Editing an antibody against a tetratricopeptide repeat protein

The target is a tetratricopeptide repeat protein from Hymenobacter siberiensis, possibly a single domain of it: MYLAQKAWQLARQLNFDKGRGRAQGVIGMVLRERGELPKAYANQQIALQLSCQSHNPEGEASTLNGLGNISLDLRQYPEAIEHYRASEVLYRRL

The starting binder is an antibody Fv with a heavy and a light chain: VH: EVQLVQSGAEVKKPGESLKISCKASGYTFTLGWIGWVRQMPGKGLEWMGIILPLDSNTRYSPSFQGQVTISADKSISTAYLQWSSLKASDTAMYYCARGLSYPRGYGYWGQGTLVTVSS VL: DIQMTQSPSSLSASVGDRVTITCQASQDVYYYLNWYQQKPGKAPKLLIYDADFLHTGVPSRFSGSGSGTDFTLTISSLQPEDIATYYCQQYYVNYPYTFGQGTKVEIK

Structure prediction before any mutation:
Amino acid sequence: MYLAQKAWQLARQLNFDKGRGRAQGVIGMVLRERGELPKAYANQQIALQLSCQSHNPEGEASTLNGLGNISLDLRQYPEAIEHYRASEVLYRRL
Amino acid sequence: EVQLVQSGAEVKKPGESLKISCKASGYTFTLGWIGWVRQMPGKGLEWMGIILPLDSNTRYSPSFQGQVTISADKSISTAYLQWSSLKASDTAMYYCARGLSYPRGYGYWGQGTLVTVSS
Amino acid sequence: DIQMTQSPSSLSASVGDRVTITCQASQDVYYYLNWYQQKPGKAPKLLIYDADFLHTGVPSRFSGSGSGTDFTLTISSLQPEDIATYYCQQYYVNYPYTFGQGTKVEIK
């Protein structure tokens, strides 16, 4: 009885964390399109952490690409390369 | 070239305050996580906490929460580790380090700041 | 907190030997595991990230393997410059991002 309720609540919480990760990633992309690049970067860092917390490696890799893209927009090429390499590492696992 | 240059060694007494620094160069300071790591004499590495200078997003190990303050000054590309009241048990080497894509993979490290607290 | 236990605590080996160091997590950390090398009197250096990816500039004699709770760092042919203490670090979810206690490697 209580164990089944607890398992169901945990499953809801995991789906919530994935949804929050996607929402934060979308906010970051909108901010990037508006040219608010530092805010876009900060939002993508949050999205990345939420993807790790929900064990969502596809979301993790996509978010790292987003961080790379924002870093390119900021003309921060070494940082962009670091993010793209991290994304490549994850894609090799998938 | 990414560099993290830490402030010099400190010799302090119990109860004194201290603020040590980590000056970063060779990358965009606001976009990298800066972490702090303690190493007590003859002991291993202990994760203390991290900060993203862009928005001062700061996180602490529970063992260090309330014991130290991590901060950053974006205008001079410098991160700080601060104690309001030192203890003899704070005697250690303190490293700052920059994360790769997250606060997790420390690819660049400062040279360390030795803090000695003795009466 | 996730506890990281390294084995052995120390070892001595000859130049050219294959050396293995293990790291065990108290719970599943999936692939969120790094390895660092710390030479005496120096700051640590990142060797391996995400369990098995070599950091830029690290010699190919170093490799990492494992996932979940059990991880291994391997030095395929030990060199004199590999005298150091090696640390694993997990960074799975909530902080703290804990280190193992270290493995000291010496040359016979």

The site is mostly helical. It offers hydrophobic side chains such as Y41, L74, V89 and L90, the acids E60, E79 and E82, the bases R85 and R93, and the loop residues H55 and Q76. Numbering is sequential along each chain, rather than by an antibody scheme, and binder residues are marked heavy or light. Every structure and effect reported here comes from computation, not measurement.

1. Is heavy L54Y expected to make the binder less effective? Prediction: yes, far less effective. In CDR-H2, heavy L54 rests against target P38, Y41 and A42. With tyrosine there, the complex cannot be placed reliably. The patch probably suits a compact aliphatic side chain and lacks room for a long, rigid ring.

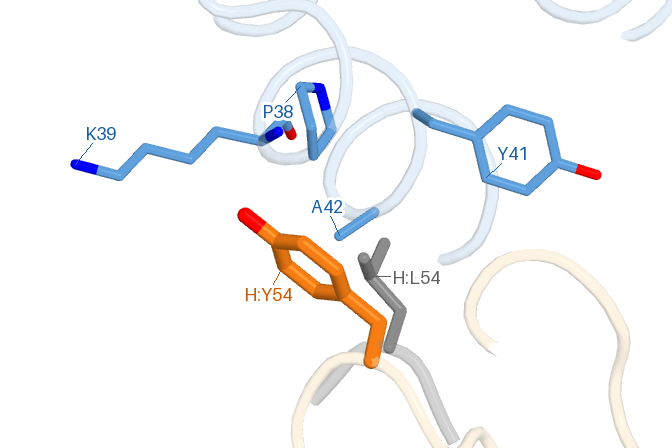
Heavy L54Y is overlaid on the earlier pose, with the old side chain gray, the new one orange, and target P38, K39, Y41 and A42 blue. In every panel, a dashed line is a polar contact in that particular model; the text goes by what most predictions agree on, which may be fewer bonds.

2. True or false: light Y32F weakens predicted binding. Prediction: true, it becomes much weaker. Light Y32, in CDR-L1, lies against target C52 and E60 and hydrogen bonds to E60. Phenylalanine keeps the ring, yet no dependable binding arrangement emerges. The hydroxyl is the only difference, so its bond to the acid probably matters here.

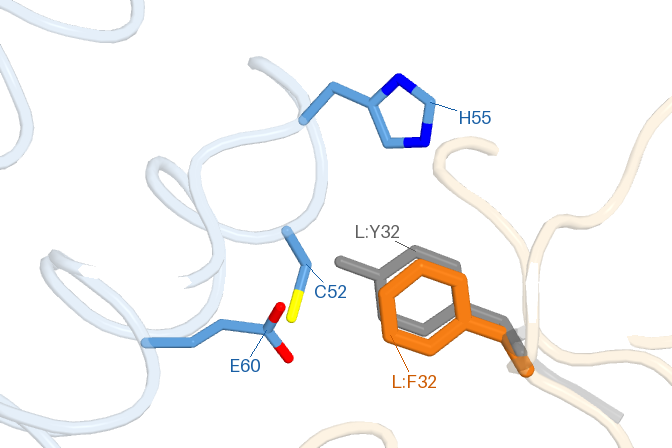
Light Y32F is shown with target C52, H55 and E60.

3. After light Y30K, does modelled binding go down? Prediction: yes, it falls sharply. The ring of light Y30, also in CDR-L1, leans on target H55, whereas the lysine variant has no trustworthy docked structure. A flexible, charged chain is probably a poor replacement for a flat surface against histidine.

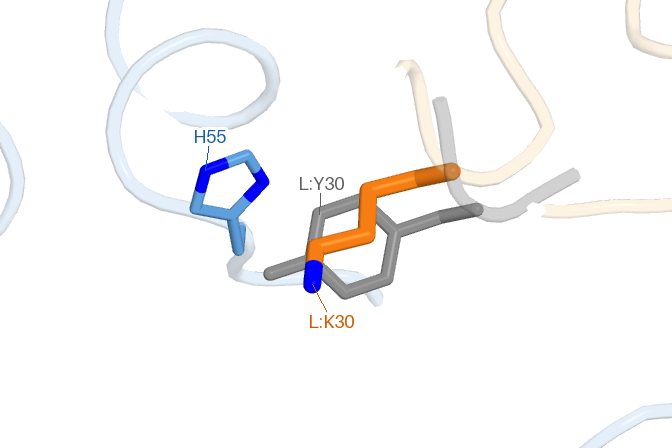
Light Y30K is shown with target H55.

4. Is heavy Y108L predicted to improve on the best design so far? Prediction: no, they are roughly equal. Heavy Y108, in CDR-H3, only grazes target E82, and leucine makes no lasting contact. Heavy L100 gains a backbone hydrogen bond to target Q45 and packing against E79 and E82, with no evident benefit. The starting design stays.

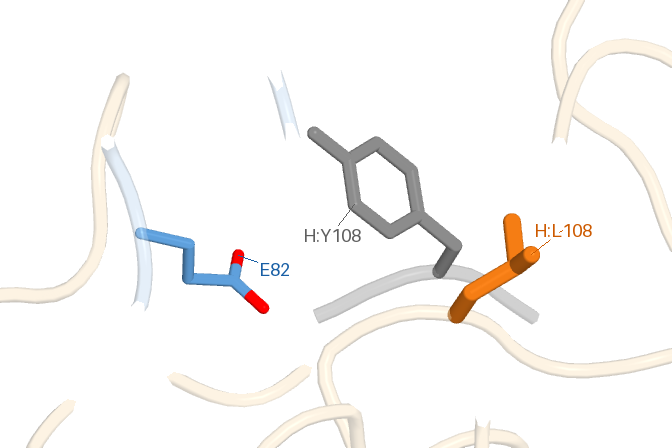
Heavy Y108L is shown with target E82.

5. Is the binder improved by heavy Y108H in the model? Prediction: it appears so. Histidine also gives up the glancing contact with target E82, and heavy L100 gains the same contacts as in the leucine design. Those contacts therefore cannot explain why histidine does better. Heavy Y108H is carried forward.

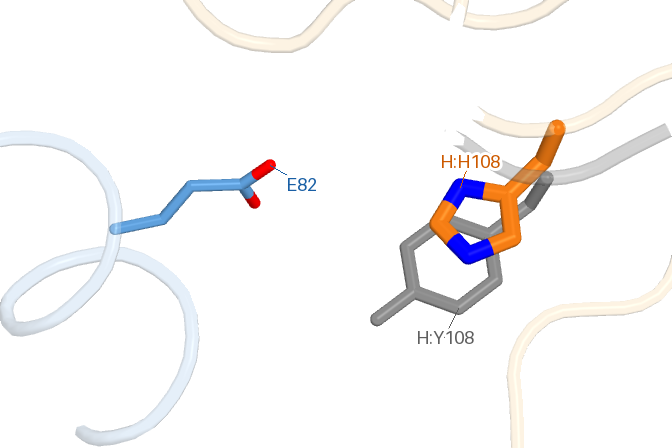
Heavy Y108H is shown with target E82.

6. Is heavy S101L expected to make the binder less effective? Prediction: yes, by a wide margin. Heavy S101, in CDR-H3, hydrogen bonds to target H83. With leucine, the binder's position on the target becomes uncertain. Leucine is bulkier and has no side-chain donor or acceptor, so crowding, the missing bond or both could be responsible.

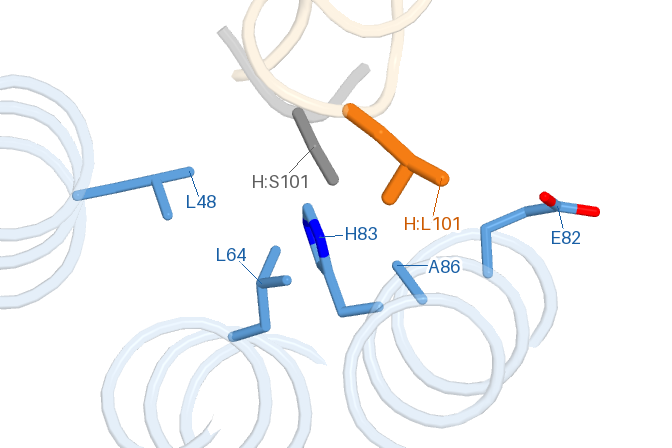
Heavy S101L is shown with target L48, L64, E82, H83 and A86.

7. True or false: heavy Y27G weakens predicted binding. Prediction: true, it becomes weaker. This CDR-H1 position just brushes target E79 both before and after, but the salt bridge from heavy R98 to target E82 disappears. The tyrosine may support the surrounding loops, which a flexible glycine would do poorly.

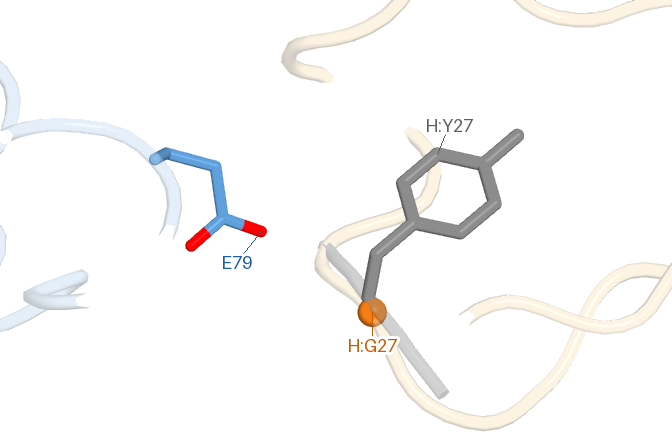
Heavy Y27G is shown with target E79.

8. After light Y32S, does modelled binding go down? Prediction: yes, it drops. In the best design so far, light Y32 sits against target C52 and E60 and hydrogen bonds to H55 and E60. Serine holds none of these contacts, and neighbouring light Y31 loses its hold on target E60 and L90. Together with the phenylalanine design, this suggests that the position needs both the hydroxyl and the ring that carries it within reach.

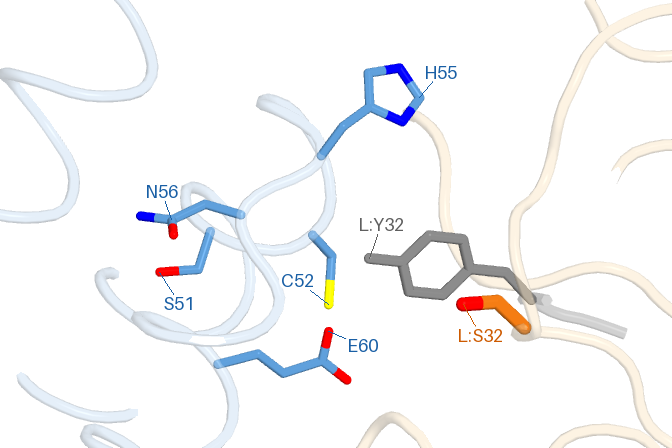
Light Y32S is shown with target S51, C52, H55, N56 and E60.

9. Is heavy G32S predicted to improve on the best design so far? Prediction: yes, it is an improvement. Neither residue at this CDR-H1 position keeps contact with the target. Elsewhere, heavy Y102 gains a hydrogen bond to target Q49, and light Y92 gains packing on C52 and a hydrogen bond to the Q53 backbone. Heavy L100 lets go of target Q45, E79 and E82. Serine restricts the backbone more than glycine and may seat the loops differently. Heavy G32S is kept alongside heavy Y108H.

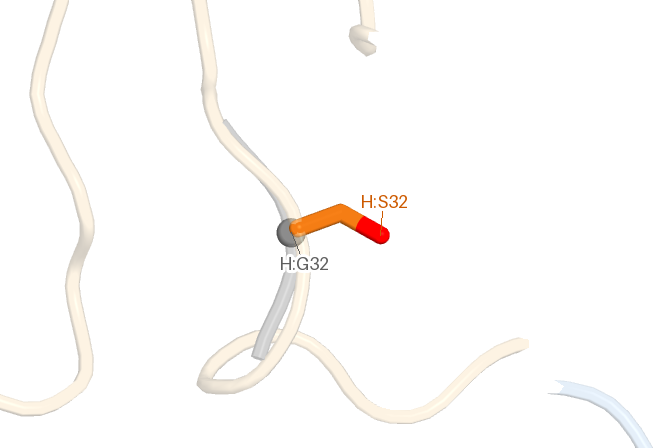
Heavy G32S is shown, with no target residue near enough to draw.

10. Is the binder improved by heavy N57D in the model? Prediction: it appears not; binding worsens greatly. Heavy N57, in CDR-H2, skims target I46, while aspartate has no stable contact. Heavy P103 gains packing on target C52, but light Y92 loses C52 and light N94 loses Q53. The shape hardly changes, so the added charge may be at fault, though the contacts do not show how.

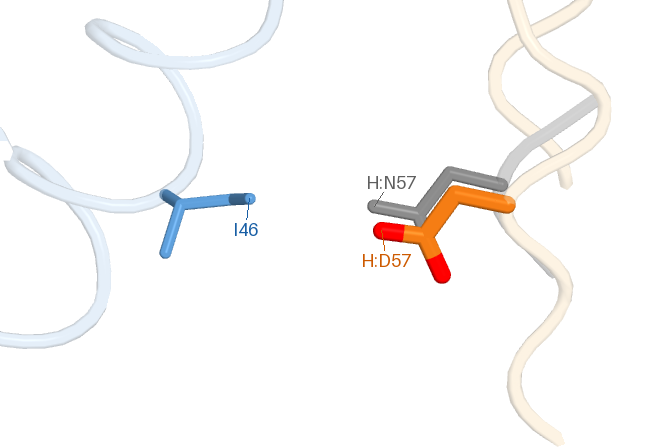
Heavy N57D is shown with target I46.

11. Is heavy Y102N expected to make the binder less effective? Prediction: yes, less effective. Heavy Y102, in CDR-H3, covers target L48 and Q49 and hydrogen bonds to Q49. Asparagine retains only the L48 contact, and light Y92 slips off target C52. The amide can form hydrogen bonds but is probably too short to span both residues.

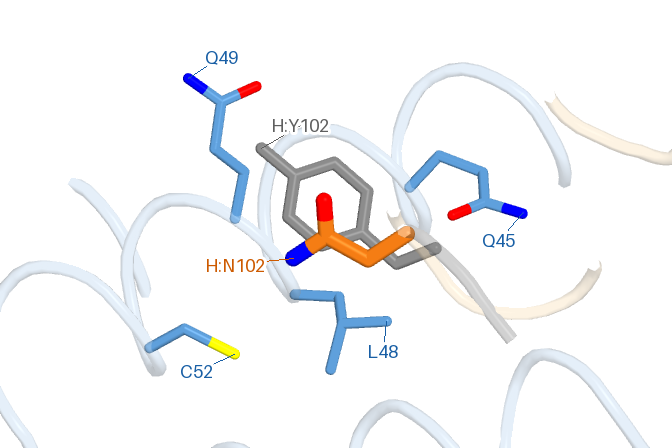
Heavy Y102N is shown with target Q45, L48, Q49 and C52.

12. True or false: light Y31E weakens predicted binding. Prediction: true, it becomes weaker. Light Y31, in CDR-L1, packs against target H55, L90 and R93 and hydrogen bonds to E60. Glutamate keeps only the packing on R93. The bond from heavy Y102 to target Q49 also goes, as does the contact of light Y92 with target C52. Repulsion between the new acid and target E60 is a plausible cause.

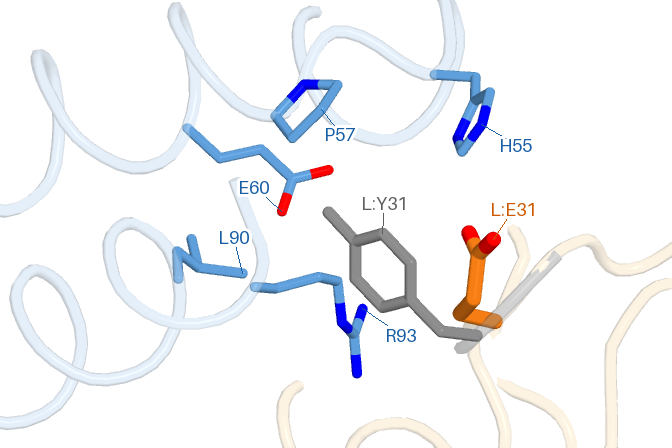
Light Y31E is shown with target H55, P57, E60, L90 and R93.

13. After light D52Y, does modelled binding go down? Prediction: yes, steeply. Light D52, in CDR-L2, forms a salt bridge with target R93, and tyrosine finds no lasting partner. The backbone hydrogen bond from light D50 to R93 is lost too, and light Y92 stops packing on target C52 and Q53. The charge pair likely anchors this edge of the interface.

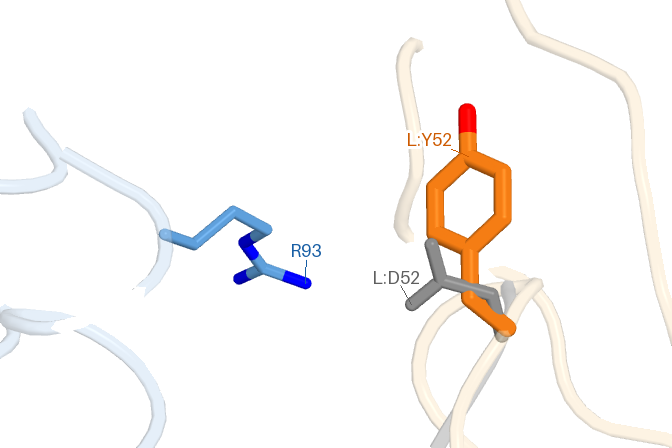
Light D52Y is shown with target R93.

14. Is light Y92D predicted to improve on the best design so far? Prediction: yes, it is a step forward. In CDR-L3, light Y92 lies on target C52 and Q53 and hydrogen bonds to the Q53 backbone. Aspartate instead touches and hydrogen bonds to target H55. Heavy S101 gains a bond to the target E82 backbone, heavy P103 meets C52, and heavy R104 meets A86. In exchange, light Y31 stops packing on target H55, and light Y32 on C52 and E60. A carboxylate is a good partner for histidine, and its smaller size may let CDR-H3 settle closer. Light Y92D joins the retained edits.

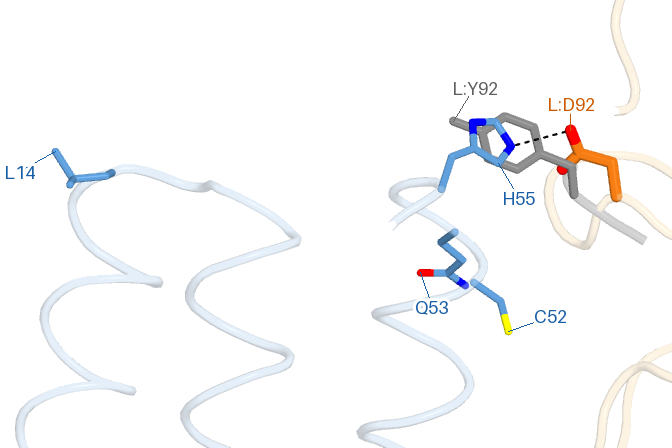
Light Y92D is shown with target L14, C52, Q53 and H55.

15. With light D92 in place, is the binder improved by heavy N57D in the model? Prediction: it appears not; binding worsens. Heavy N57 now grazes target Q49, and aspartate again makes no firm contact. Heavy R59 gains a hydrogen bond to Q49, but this does not compensate. The acid is disfavoured in both backgrounds, for reasons the contacts leave open.

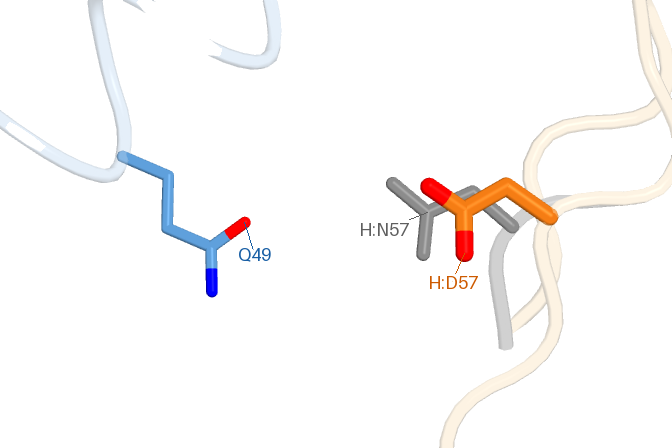
Heavy N57D is shown with target Q49.

16. Is light H55Y expected to make the binder less effective? Prediction: no, it is about equally effective. At this CDR-L2 position, neither histidine nor tyrosine engages the target consistently, which probably explains the tolerance. The edit is not kept.

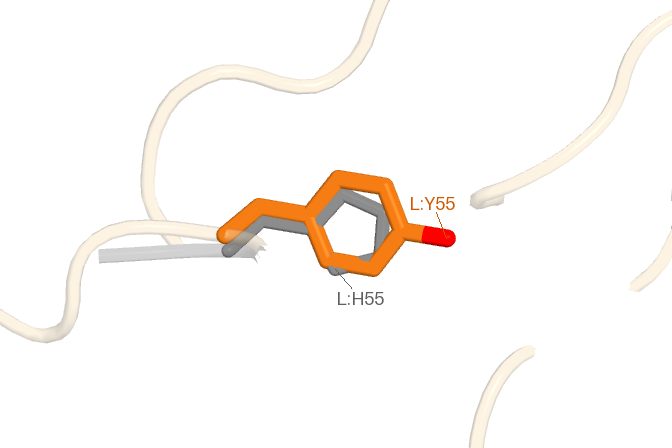
Light H55Y is shown, with no target residue within drawing range.

17. True or false: heavy T30I weakens predicted binding. Prediction: false; it barely shifts. Threonine at this CDR-H1 position has no persistent target contact, and neither does isoleucine. The extra hydrophobic surface apparently has nothing to bury itself against, and heavy T30 stays.

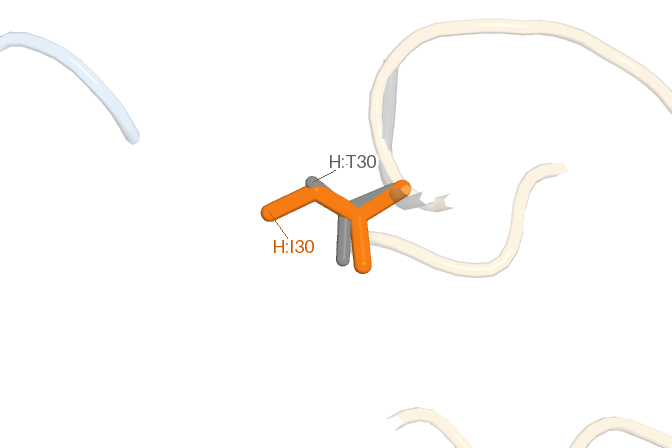
Heavy T30I is shown, with no target residue close enough to appear.

18. After light Y31M, does modelled binding go down? Prediction: no, it stays about level. Methionine keeps the tyrosine's packing on target R93 but gives up L90 and the hydrogen bond to E60. Those contacts thus seem dispensable here. Glutamate lost them too and fared worse, which points to its charge, although it was tried in an earlier background. Light Y31 stays.

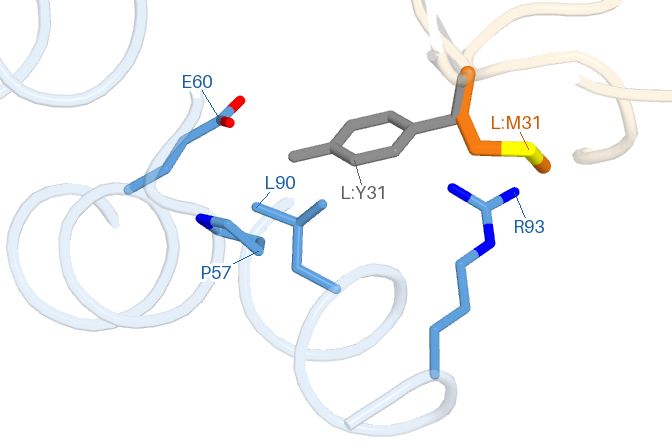
Light Y31M is shown with target P57, E60, L90 and R93.

The best design overall carries heavy G32S/Y108H and light Y92D. It is predicted to bind far better than the start, with a confidently modelled interface: VH: EVQLVQSGAEVKKPGESLKISCKASGYTFTLSWIGWVRQMPGKGLEWMGIILPLDSNTRYSPSFQGQVTISADKSISTAYLQWSSLKASDTAMYYCARGLSYPRGYGHWGQGTLVTVSS VL: DIQMTQSPSSLSASVGDRVTITCQASQDVYYYLNWYQQKPGKAPKLLIYDADFLHTGVPSRFSGSGSGTDFTLTISSLQPEDIATYYCQQYDVNYPYTFGQGTKVEIK

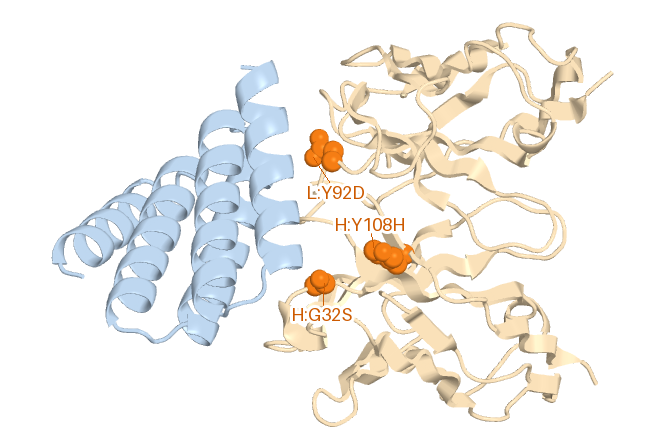
The final complex is shown with the target pale blue, the binder pale orange, and side chains that differ from the start as orange spheres.

The predictions favour an acid at light 52 facing target R93, and aspartate at light 92 facing target H55. They favour tyrosine at light 30 and light 32, both of which end up against target H55, and at heavy 102, across target L48 and Q49. Heavy 54 suits a compact hydrophobic residue against target P38, Y41 and A42, and heavy 101 a small polar one beside target E82 and H83. Salt bridges from heavy R98 to target E82 and heavy R104 to target E60 are present in both the starting and final designs, though neither arginine was edited. Serine at heavy 32 and histidine at heavy 108 appear to help indirectly, while light 31 accepts tyrosine or methionine against target R93.

The predictions argue against added bulk at heavy 54 or 101, acids at heavy 57 or light 31, glycine at heavy 27, and a neutral ring in place of light D52. They also disfavour trading the tyrosines at light 30, light 32 and heavy 102 for side chains that lack the ring or, at light 32, its hydroxyl.